Side-chain changes in a minibinder against lysine N-acyltransferase MbtK

Target, MbtK from Nocardioidaceae: MALTTPVLTIRDLAPSADIDLLCSWLQDDRARFWGMVEKPREEIEEIYTWLQEQPHLAAYIVEIDGDPVAMFQTWDPEVDELGTFYDRRPGDLGIHLFLADSPARKGQTKTVIDFFFETVIAKTGARRVVVEPDASNEASIVRLNDYGFKLGPVVQLPHKVAQYAFLDLS

Starting binder, 76 residues: MALPIKRLFYNWRAAKVFEEESAKGRTIDEIYDIASDIRKELIKLGMTEEEFYQMLKDMAEDPELLESYKFNGFPR

A model of the two together, with the target as the first chain:
């Protein structure tokens, strides 16, 4: 039966089963800030297979009516080097997000992000969510700010200038 | 974006290559050259050539550090 509203689901990334999807998303210039545009298929699969083995990392696929529309990753500021460049607080949780340019996602960006927060982030006990996009990635920064993230420090990391941003959960 | 994850991943790969080549009797200078593709990726992610060489030396002198890199790519 077709619903009048989209049906969202979320699942763990499955690197071997999802490799075609990962390549289609990450080997595209739209994903250049993910740093994998020129990576061969085999290396992308190896990286994400390794990621799923790490207890402090996770990756998820959000689907609308069965169509993949986003990937979310979580990282732990207490373990990750990125957590050393800002005033970390107890309950901080880092994320990265990739939003697909697909018909199913059109007009659903807030819905998809809300769903990830309600189904994954809420269960972690996190008190604040942290992101650190490349400072030159204006589209991502605007999207995060529109969602409710507050811009924090601009930080020179070893490999990029990052715009840290935070979303208090309460 | 995925860059912190990639740094941990390449640290993990470097430790594995180090262990394999060290077991064959290779010197640190030889391993430095053998691991050139891994080294280039870490340099893109902010490591210097000197830091990479020092990482190899540290792993040779500290078994717990080597095991930490082999476990999750993260120095303890």
């Amino acid at each position: 039966m077709a619903l009048t509203t989209p049906v969202l689901t979320i699942r763990d990334l499955a690197p071997s089963a999802d490799i075609d999807l990962l390549c289609s998303w990450l080997q595209d210039d739209r994903a250049r800030f993910w740093g994998m545009v020129e990576k061969p298929r085999e290396e992308i699969e190896e990286i994400y297979t390794w990621l799923q083995e790490q207890p402090h990392l996770a990756a998820y696929i959000v689907e609308i009516d069965g169509d993949p529309v986003a990937m979310f990753q979580t990282w732990d500021p207490e373990v990750d080097e990125l957590g050393t460049f800002y005033d970390r607080r107890p309950g901080d949780l880092g994320i990265h997000l990739f939003l697909a340019d697909s018909p199913a996602r059109k007009g659903q960006t807030k819905t998809v992000i809300d769903f990830f927060f309600e189904t994954v982030i809420a269960k972690t006990g996190a008190r604040r969510v942290v992101v650190e996009p490349d400072a030159s990635n204006e589209a991502s920064i605007v999207r995060l700010n529109d969602y409710g993230f507050k811009l924090g420090p601009v930080v020179q990391l070893p490999h990029k200038v990052a715009q840290y941003a935070f979303l208090d959960l309460s | 974006m995925a860059l912190p994850i990639k740094r941990l991943f390449y640290n993990w790969r470097a430790a594995k290559v180090f262990e394999e080549e060290s077991a064959k009797g290779r010197t640190i200078d030889e391993i430095y050259d053998i691991a050139s593709d891994i080294r280039k990726e870490l340099i893109k992610l902010g490591m210097t050539e000197e830091e990479f060489y020092q990482m190899l030396k540290d792993m040779a002198e500290d078994p717990e550090l080597l095991e930490s890199y082999k476990f999750n790519g993260f120095p303890r």

The binder meets the target mainly through its first helix. The site offers nonpolar surface at Phe33, Trp34, Met36, Ile47, Trp50 and Leu51, with acidic residues at Glu43, Glu46, Asp80 and Glu81 and a positive charge at Lys39. Three-letter names belong to the target unless marked as the binder's, and every change is made in the binder. Each mutant is built on, and compared with, the parent sequence, meaning the best design so far. All structures and binding outcomes here are computed, and none comes from a measurement.

The first mutant changes leucine 3 to aspartate, arginine 13 to isoleucine and asparagine 72 to leucine. In the parent, the leucine rests on target His159, the arginine forms a salt bridge with Glu43, and the asparagine grazes Trp50, Gln54 and His56. Against the target, this form is predicted to perform worse than the parent sequence. It has no reliably modelled binding position, so its contacts are unknown. Loss of the salt bridge or the leucine packing may contribute.

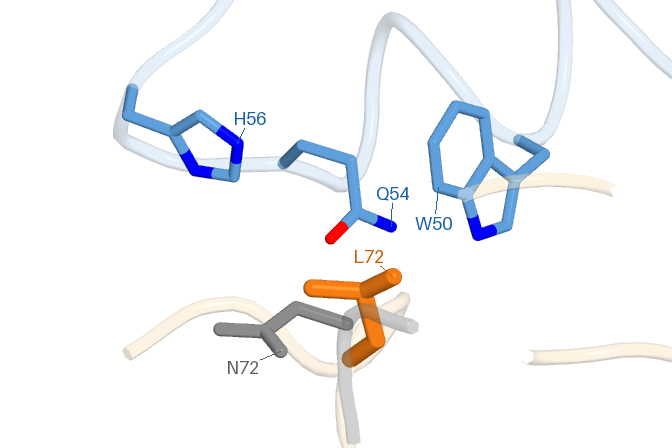
Asparagine 72 to leucine, overlaid on the parent's pose near target Trp50, Gln54 and His56, with the old side chain gray, the new one orange and target residues blue. Throughout, dashed lines are the polar contacts of just the one model drawn; only those that persist from model to model count as bonds in the text.

The next mutant changes phenylalanine 9 to alanine. The ring lies against target Glu46, Ile47 and Trp50. Swap in alanine and the binder ends up far weaker in the prediction, with no dependable placement on the target. A methyl group probably cannot fill the space that the ring covers.

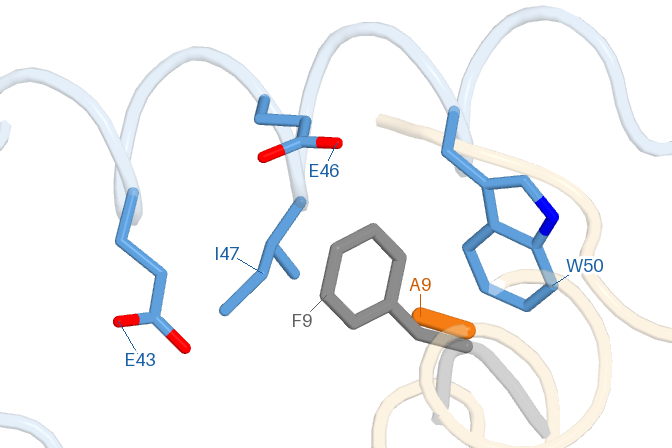
Phenylalanine 9 to alanine, overlaid on the parent's pose beside target Glu43, Glu46, Ile47 and Trp50.

Proline 4 to serine comes paired with phenylalanine 71 to lysine. The proline sits against target Leu82, and the phenylalanine only brushes Gln54. Within the binder, these changes increase predicted affinity for the target, and both enter the parent sequence. The serine keeps the Leu82 contact and adds a hydrogen bond to Asp80, the lysine still only brushes Gln54, and binder Arg7 gains contact with Pro158. A small hydroxyl beside an acid is a plausible reason, though neither change is tested alone.

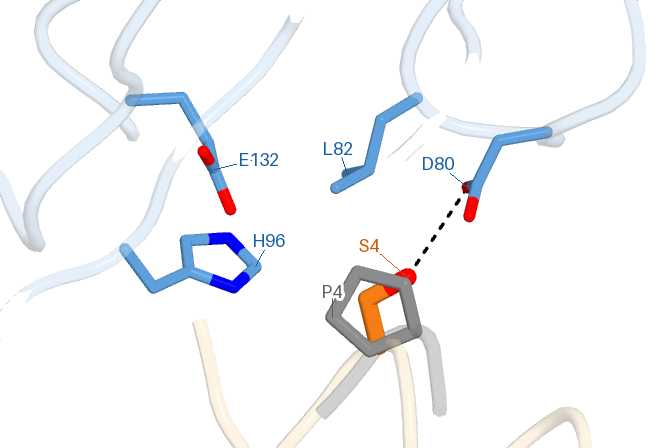
Proline 4 to serine, with target Asp80, Leu82, His96 and Glu132.

Another mutant changes tyrosine 10 to phenylalanine and arginine 13 to glutamine. The tyrosine hydrogen-bonds to target Lys39 and Glu43, and the arginine pairs with Glu43. By the model's reckoning, this variant is a weaker binder than the parent sequence. The phenylalanine hardly reaches Glu43, and the glutamine hardly reaches Glu46. Removing the hydroxyl and the charge together seems to release this polar edge of the site.

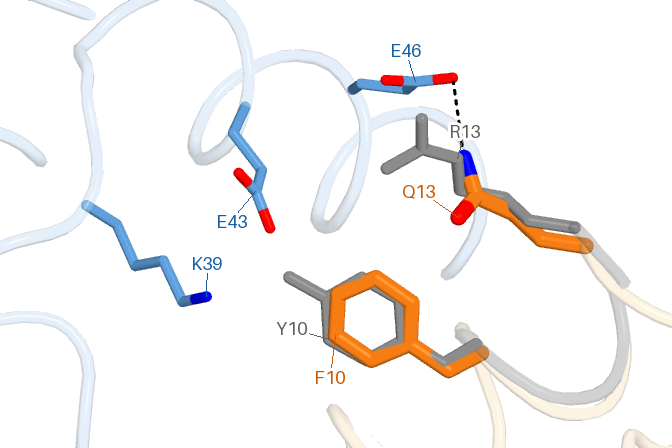
Tyrosine 10 to phenylalanine and arginine 13 to glutamine, with target Lys39, Glu43 and Glu46.

Next come methionine 1 to glutamine and phenylalanine 9 to histidine. The methionine, just ahead of the first helix, lies on target Trp34 and His96, while the phenylalanine covers Glu46, Ile47 and Trp50. Carrying both changes, the modelled complex appears less stable than the parent's. The glutamine touches Trp34 and has a backbone hydrogen bond to His96, and the histidine keeps the ring's neighbours. Both replacements are more polar, so they may be costlier to bury.

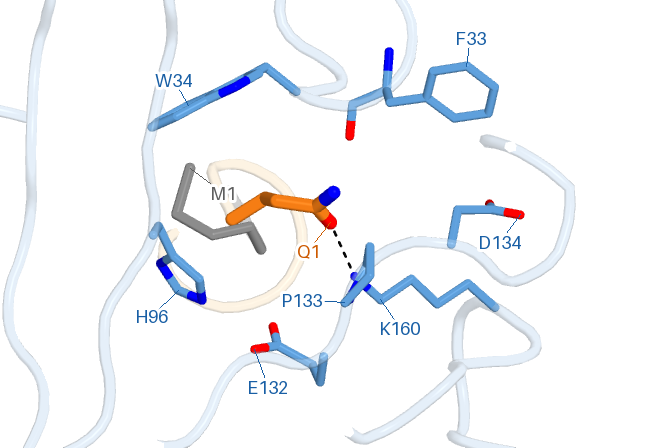
Methionine 1 to glutamine, among target residues including Phe33, Trp34, His96 and Glu132.

The following mutant changes leucine 3 to histidine, tryptophan 12 to isoleucine and glycine 46 to valine. The leucine contacts target His159, the tryptophan leans on Trp50, and the glycine, in a loop, skims Pro158. This form is predicted to perform far worse against the target than the parent sequence. No trustworthy bound arrangement emerges. Losing the aromatic partner of Trp50 could matter, as could stiffening the loop, but the effects cannot be separated.

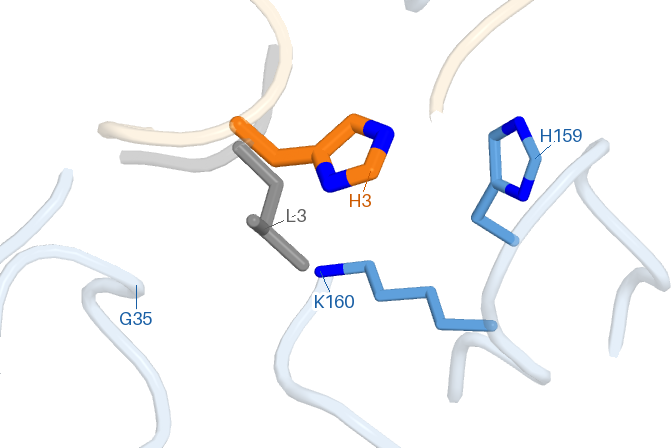
Leucine 3 to histidine, with target Gly35, His159 and Lys160.

Leucine 3 to phenylalanine, arginine 7 to glutamate and phenylalanine 9 to tyrosine come together. The leucine touches target His159, the arginine bridges to Glu81 and lies along Pro158 and His159, and the ring covers Glu46, Ile47 and Trp50. Swap these in and the computed binding ends up weaker. The new phenylalanine reaches Glu81 as well as His159, and the tyrosine adds a hydrogen bond to Glu46, but the glutamate sits close to Glu81. Turning attraction into repulsion is the likeliest cost, and the binder's first two residues also lose some packing.

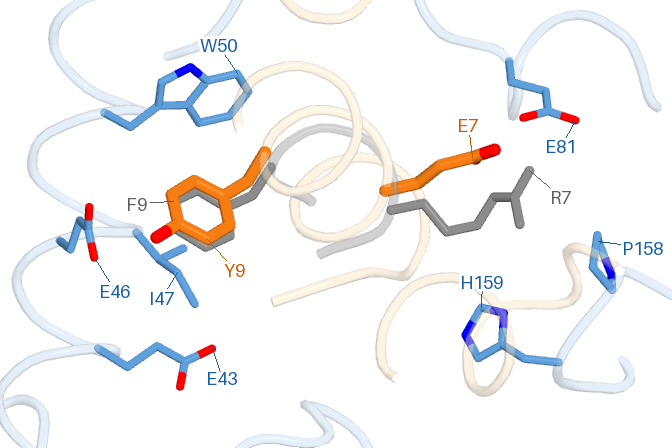
Phenylalanine 9 to tyrosine and arginine 7 to glutamate, with target Glu46, Ile47, Trp50, Glu81, Pro158 and His159.

A single change takes methionine 1 to tyrosine, at the contact with target Trp34 and His96. It leaves the binder's predicted affinity about the same, and the parent keeps methionine. The tyrosine lies against the same two residues, which suggests that a ring can stand in for the flexible nonpolar chain.

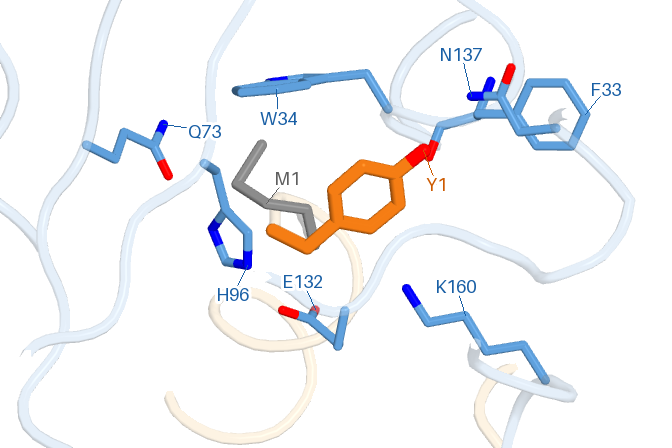
Methionine 1 to tyrosine, among target residues including Phe33, Trp34, Gln73 and His96.

The next mutant changes lysine 6 to leucine. The lysine hydrogen-bonds to the backbone of target Gly35 and touches Met36, with its charge near Lys39. By the model's reckoning, this variant is a far stronger binder, and it becomes the parent sequence. The leucine nestles among Gly35, Met36, Lys39 and Ile47. Relief of charge repulsion and broader nonpolar packing apparently outweigh the lost hydrogen bond.

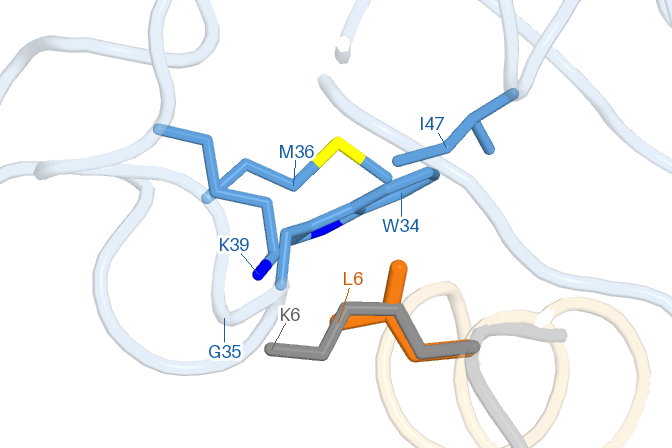
Lysine 6 to leucine, with target Trp34, Gly35, Met36, Lys39 and Ile47.

Leucine 3 to aspartate is now combined with leucine 6 to methionine and tryptophan 12 to phenylalanine. The old residues contact, respectively, target His159, the pocket between Gly35 and Ile47, and Trp50. With these changes, the predicted complex appears less stable than the parent's. The aspartate bonds to His159 and Lys160 but lies near the like charge of Glu132. The methionine keeps only Gly35 and Met36, and the phenylalanine stays on Trp50. Binder Ile5 also loses packing, and binder Arg13 its bridge to Glu43, so a looser helix may offset the new polar bonds.

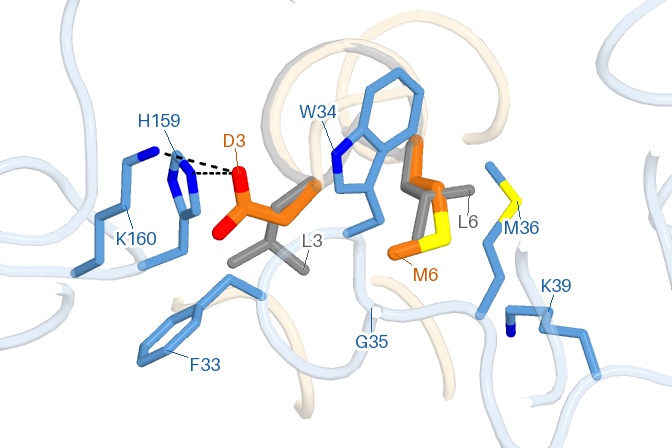
Leucine 6 to methionine and leucine 3 to aspartate, with target Gly35, Met36, Lys39, His159 and Lys160.

In the binder's terminal loop, phenylalanine 74 to leucine replaces a ring that rests on target Glu81 and Thr84. This form is predicted to perform on a par with the parent sequence, which stays as it is. The leucine settles on Val79 instead, seemingly trading one peripheral contact for another of similar worth.

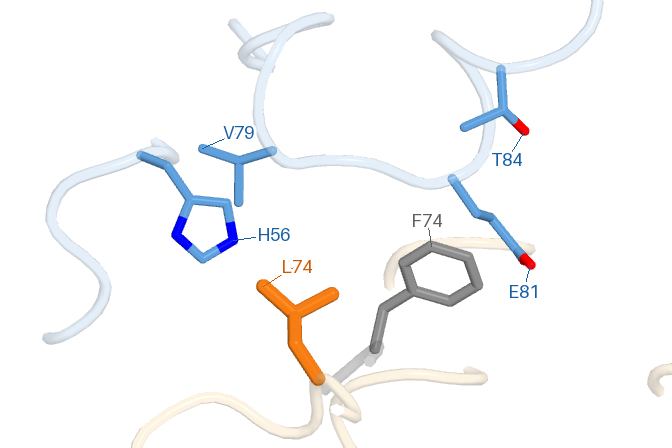
Phenylalanine 74 to leucine, with target His56, Val79, Glu81 and Thr84.

Phenylalanine 9 to lysine replaces the ring over target Glu46, Ile47 and Trp50. Swap in lysine and the binder is expected to end up weaker. The lysine touches the same residues and adds a salt bridge to Glu46, while binder Ile5 loses His96 and binder Leu6 loses Gly35. The ion pair probably does not repay the loss of a broad nonpolar face.

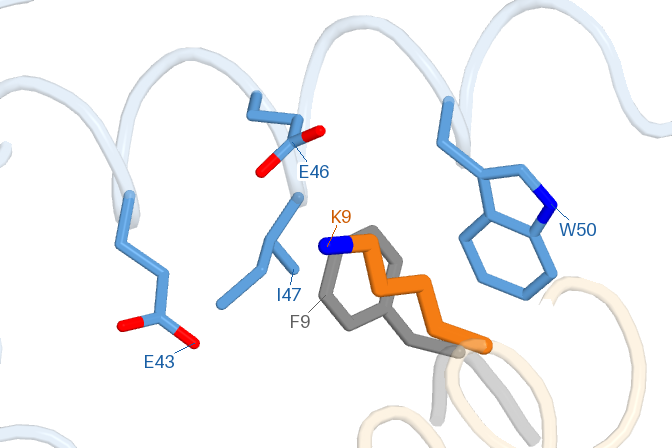
Phenylalanine 9 to lysine, with target Glu43, Glu46, Ile47 and Trp50.

Another mutant changes arginine 7 to alanine, leucine 8 to phenylalanine and, in the second helix, glutamate 41 to isoleucine. The arginine and glutamate form salt bridges with target Glu81 and Lys39 respectively, and the leucine touches Trp50. Together the changes decrease the binder's computed affinity. The phenylalanine spans Trp50, Asp80 and Glu81, but the alanine makes no lasting contact and the isoleucine merely grazes Lys39 and Glu43. The lost salt bridges likely outweigh any gain from the ring.

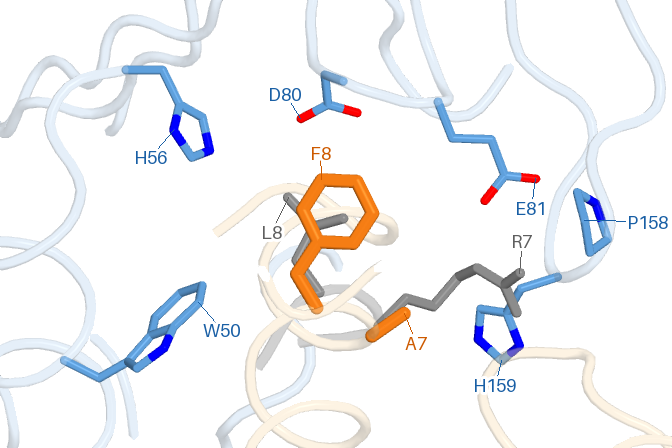
Leucine 8 to phenylalanine and arginine 7 to alanine, with target Trp50, Asp80, Glu81, Pro158 and His159.

Next are serine 4 to isoleucine, leucine 6 to lysine and asparagine 72 to arginine. The serine contacts target Leu82, the leucine fills its pocket beside Met36 and Ile47, and the asparagine brushes His56. The model rates this variant a far weaker binder than the parent sequence. The isoleucine touches Leu82 and His159, and the arginine lies on His56. The lysine regains its bond to Gly35 but gives up Ile47 and again sits near Lys39. It is the main suspect, given the large effect of the opposite change alone.

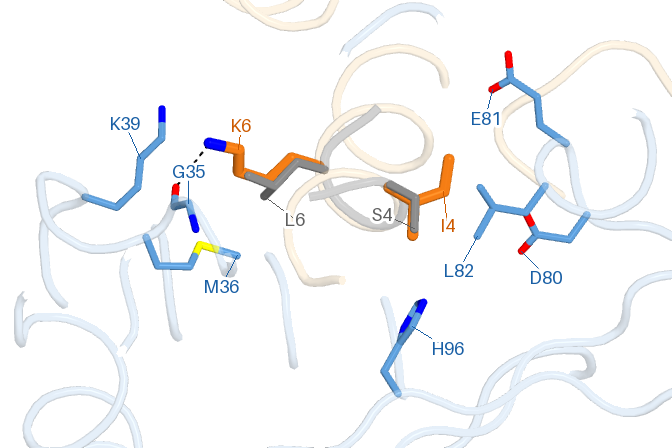
Leucine 6 to lysine and serine 4 to isoleucine, with target Gly35, Met36, Lys39, Asp80 and Leu82.

Leucine 8 to tyrosine, arginine 13 to lysine and phenylalanine 74 to leucine come together. In the parent, the leucine touches target Trp50, the arginine bridges to Glu43 and Glu46, and the phenylalanine rests on Glu81 and Thr84. Carrying these changes, the modelled complex appears more stable, and all three enter the parent sequence. The tyrosine spans Trp50, Asp80 and Glu81, hydrogen-bonding to Asp80 and the backbone of Glu81. The lysine keeps the Glu46 bridge, and the new leucine moves to Val79. Since the change at 74 is about neutral alone, the tyrosine is the likeliest contributor, although it is not separated from the lysine.

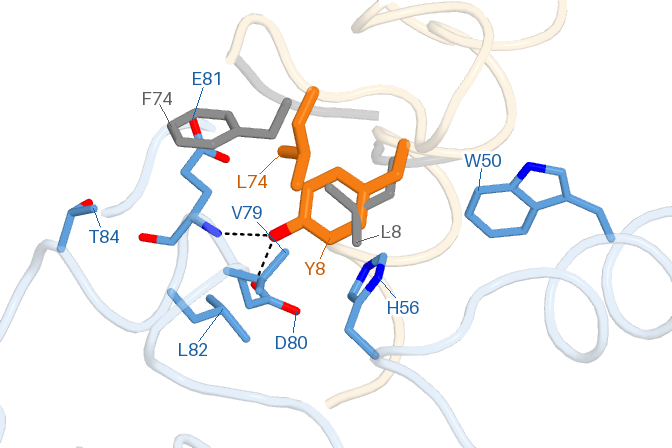
Leucine 8 to tyrosine and phenylalanine 74 to leucine, with target Trp50, Val79, Asp80, Glu81 and Thr84.

The next mutant changes leucine 3 to isoleucine, arginine 7 to phenylalanine and lysine 13 to arginine. The leucine contacts target His159, the arginine pairs with Glu81 and lies along Pro158 and His159, and the lysine pairs with Glu46. Against the target, this form is predicted to perform worse than the parent sequence. The isoleucine keeps His159 and the new arginine bridges to Glu43, but the phenylalanine scarcely meets Glu81. The contacts lost at position 7 offer the simplest explanation.

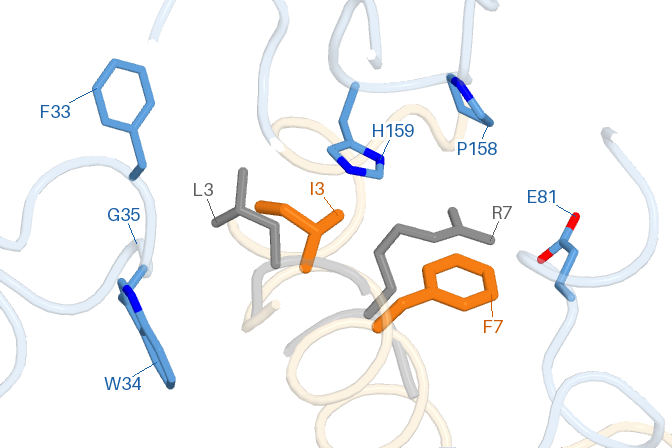
Leucine 3 to isoleucine and arginine 7 to phenylalanine, with target Gly35, Glu81, Pro158 and His159.

The best design overall differs from the start at binder Ser4, Leu6, Tyr8, Lys13, Lys71 and Leu74. It is predicted to bind far better than the start, with a confidently modelled interface.

Final binder: MALSILRYFYNWKAAKVFEEESAKGRTIDEIYDIASDIRKELIKLGMTEEEFYQMLKDMAEDPELLESYKKNGLPR

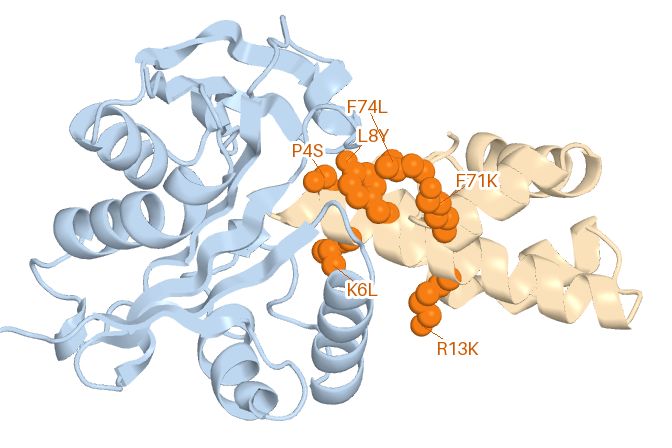
The whole final complex, with the target pale blue, the binder pale orange and the side chains that differ from the start as orange spheres.

The predictions favor a first helix with a nonpolar centre and well-matched polar edges. The firmest evidence comes from single changes: binder position 6 prefers leucine to lysine in the pocket by target Met36, Lys39 and Ile47, and position 9 prefers phenylalanine to alanine or lysine over Ile47 and Trp50. Position 1 accepts methionine or tyrosine, and position 74 phenylalanine or leucine.

Combined changes give less certain support to arginine at 7 facing Glu81, tyrosine at 8 reaching from Trp50 to Asp80, and a small serine at 4 beside Leu82. They also point to tyrosine at 10 and a positive residue at 13 along Glu43 and Glu46, while no mutant that replaces leucine 3 or tryptophan 12 improves on its parent. The predictions argue against placing like charges beside target Lys39 or Glu81, stripping away salt bridges, or giving up nonpolar packing at positions 6 and 9 for an extra polar bond.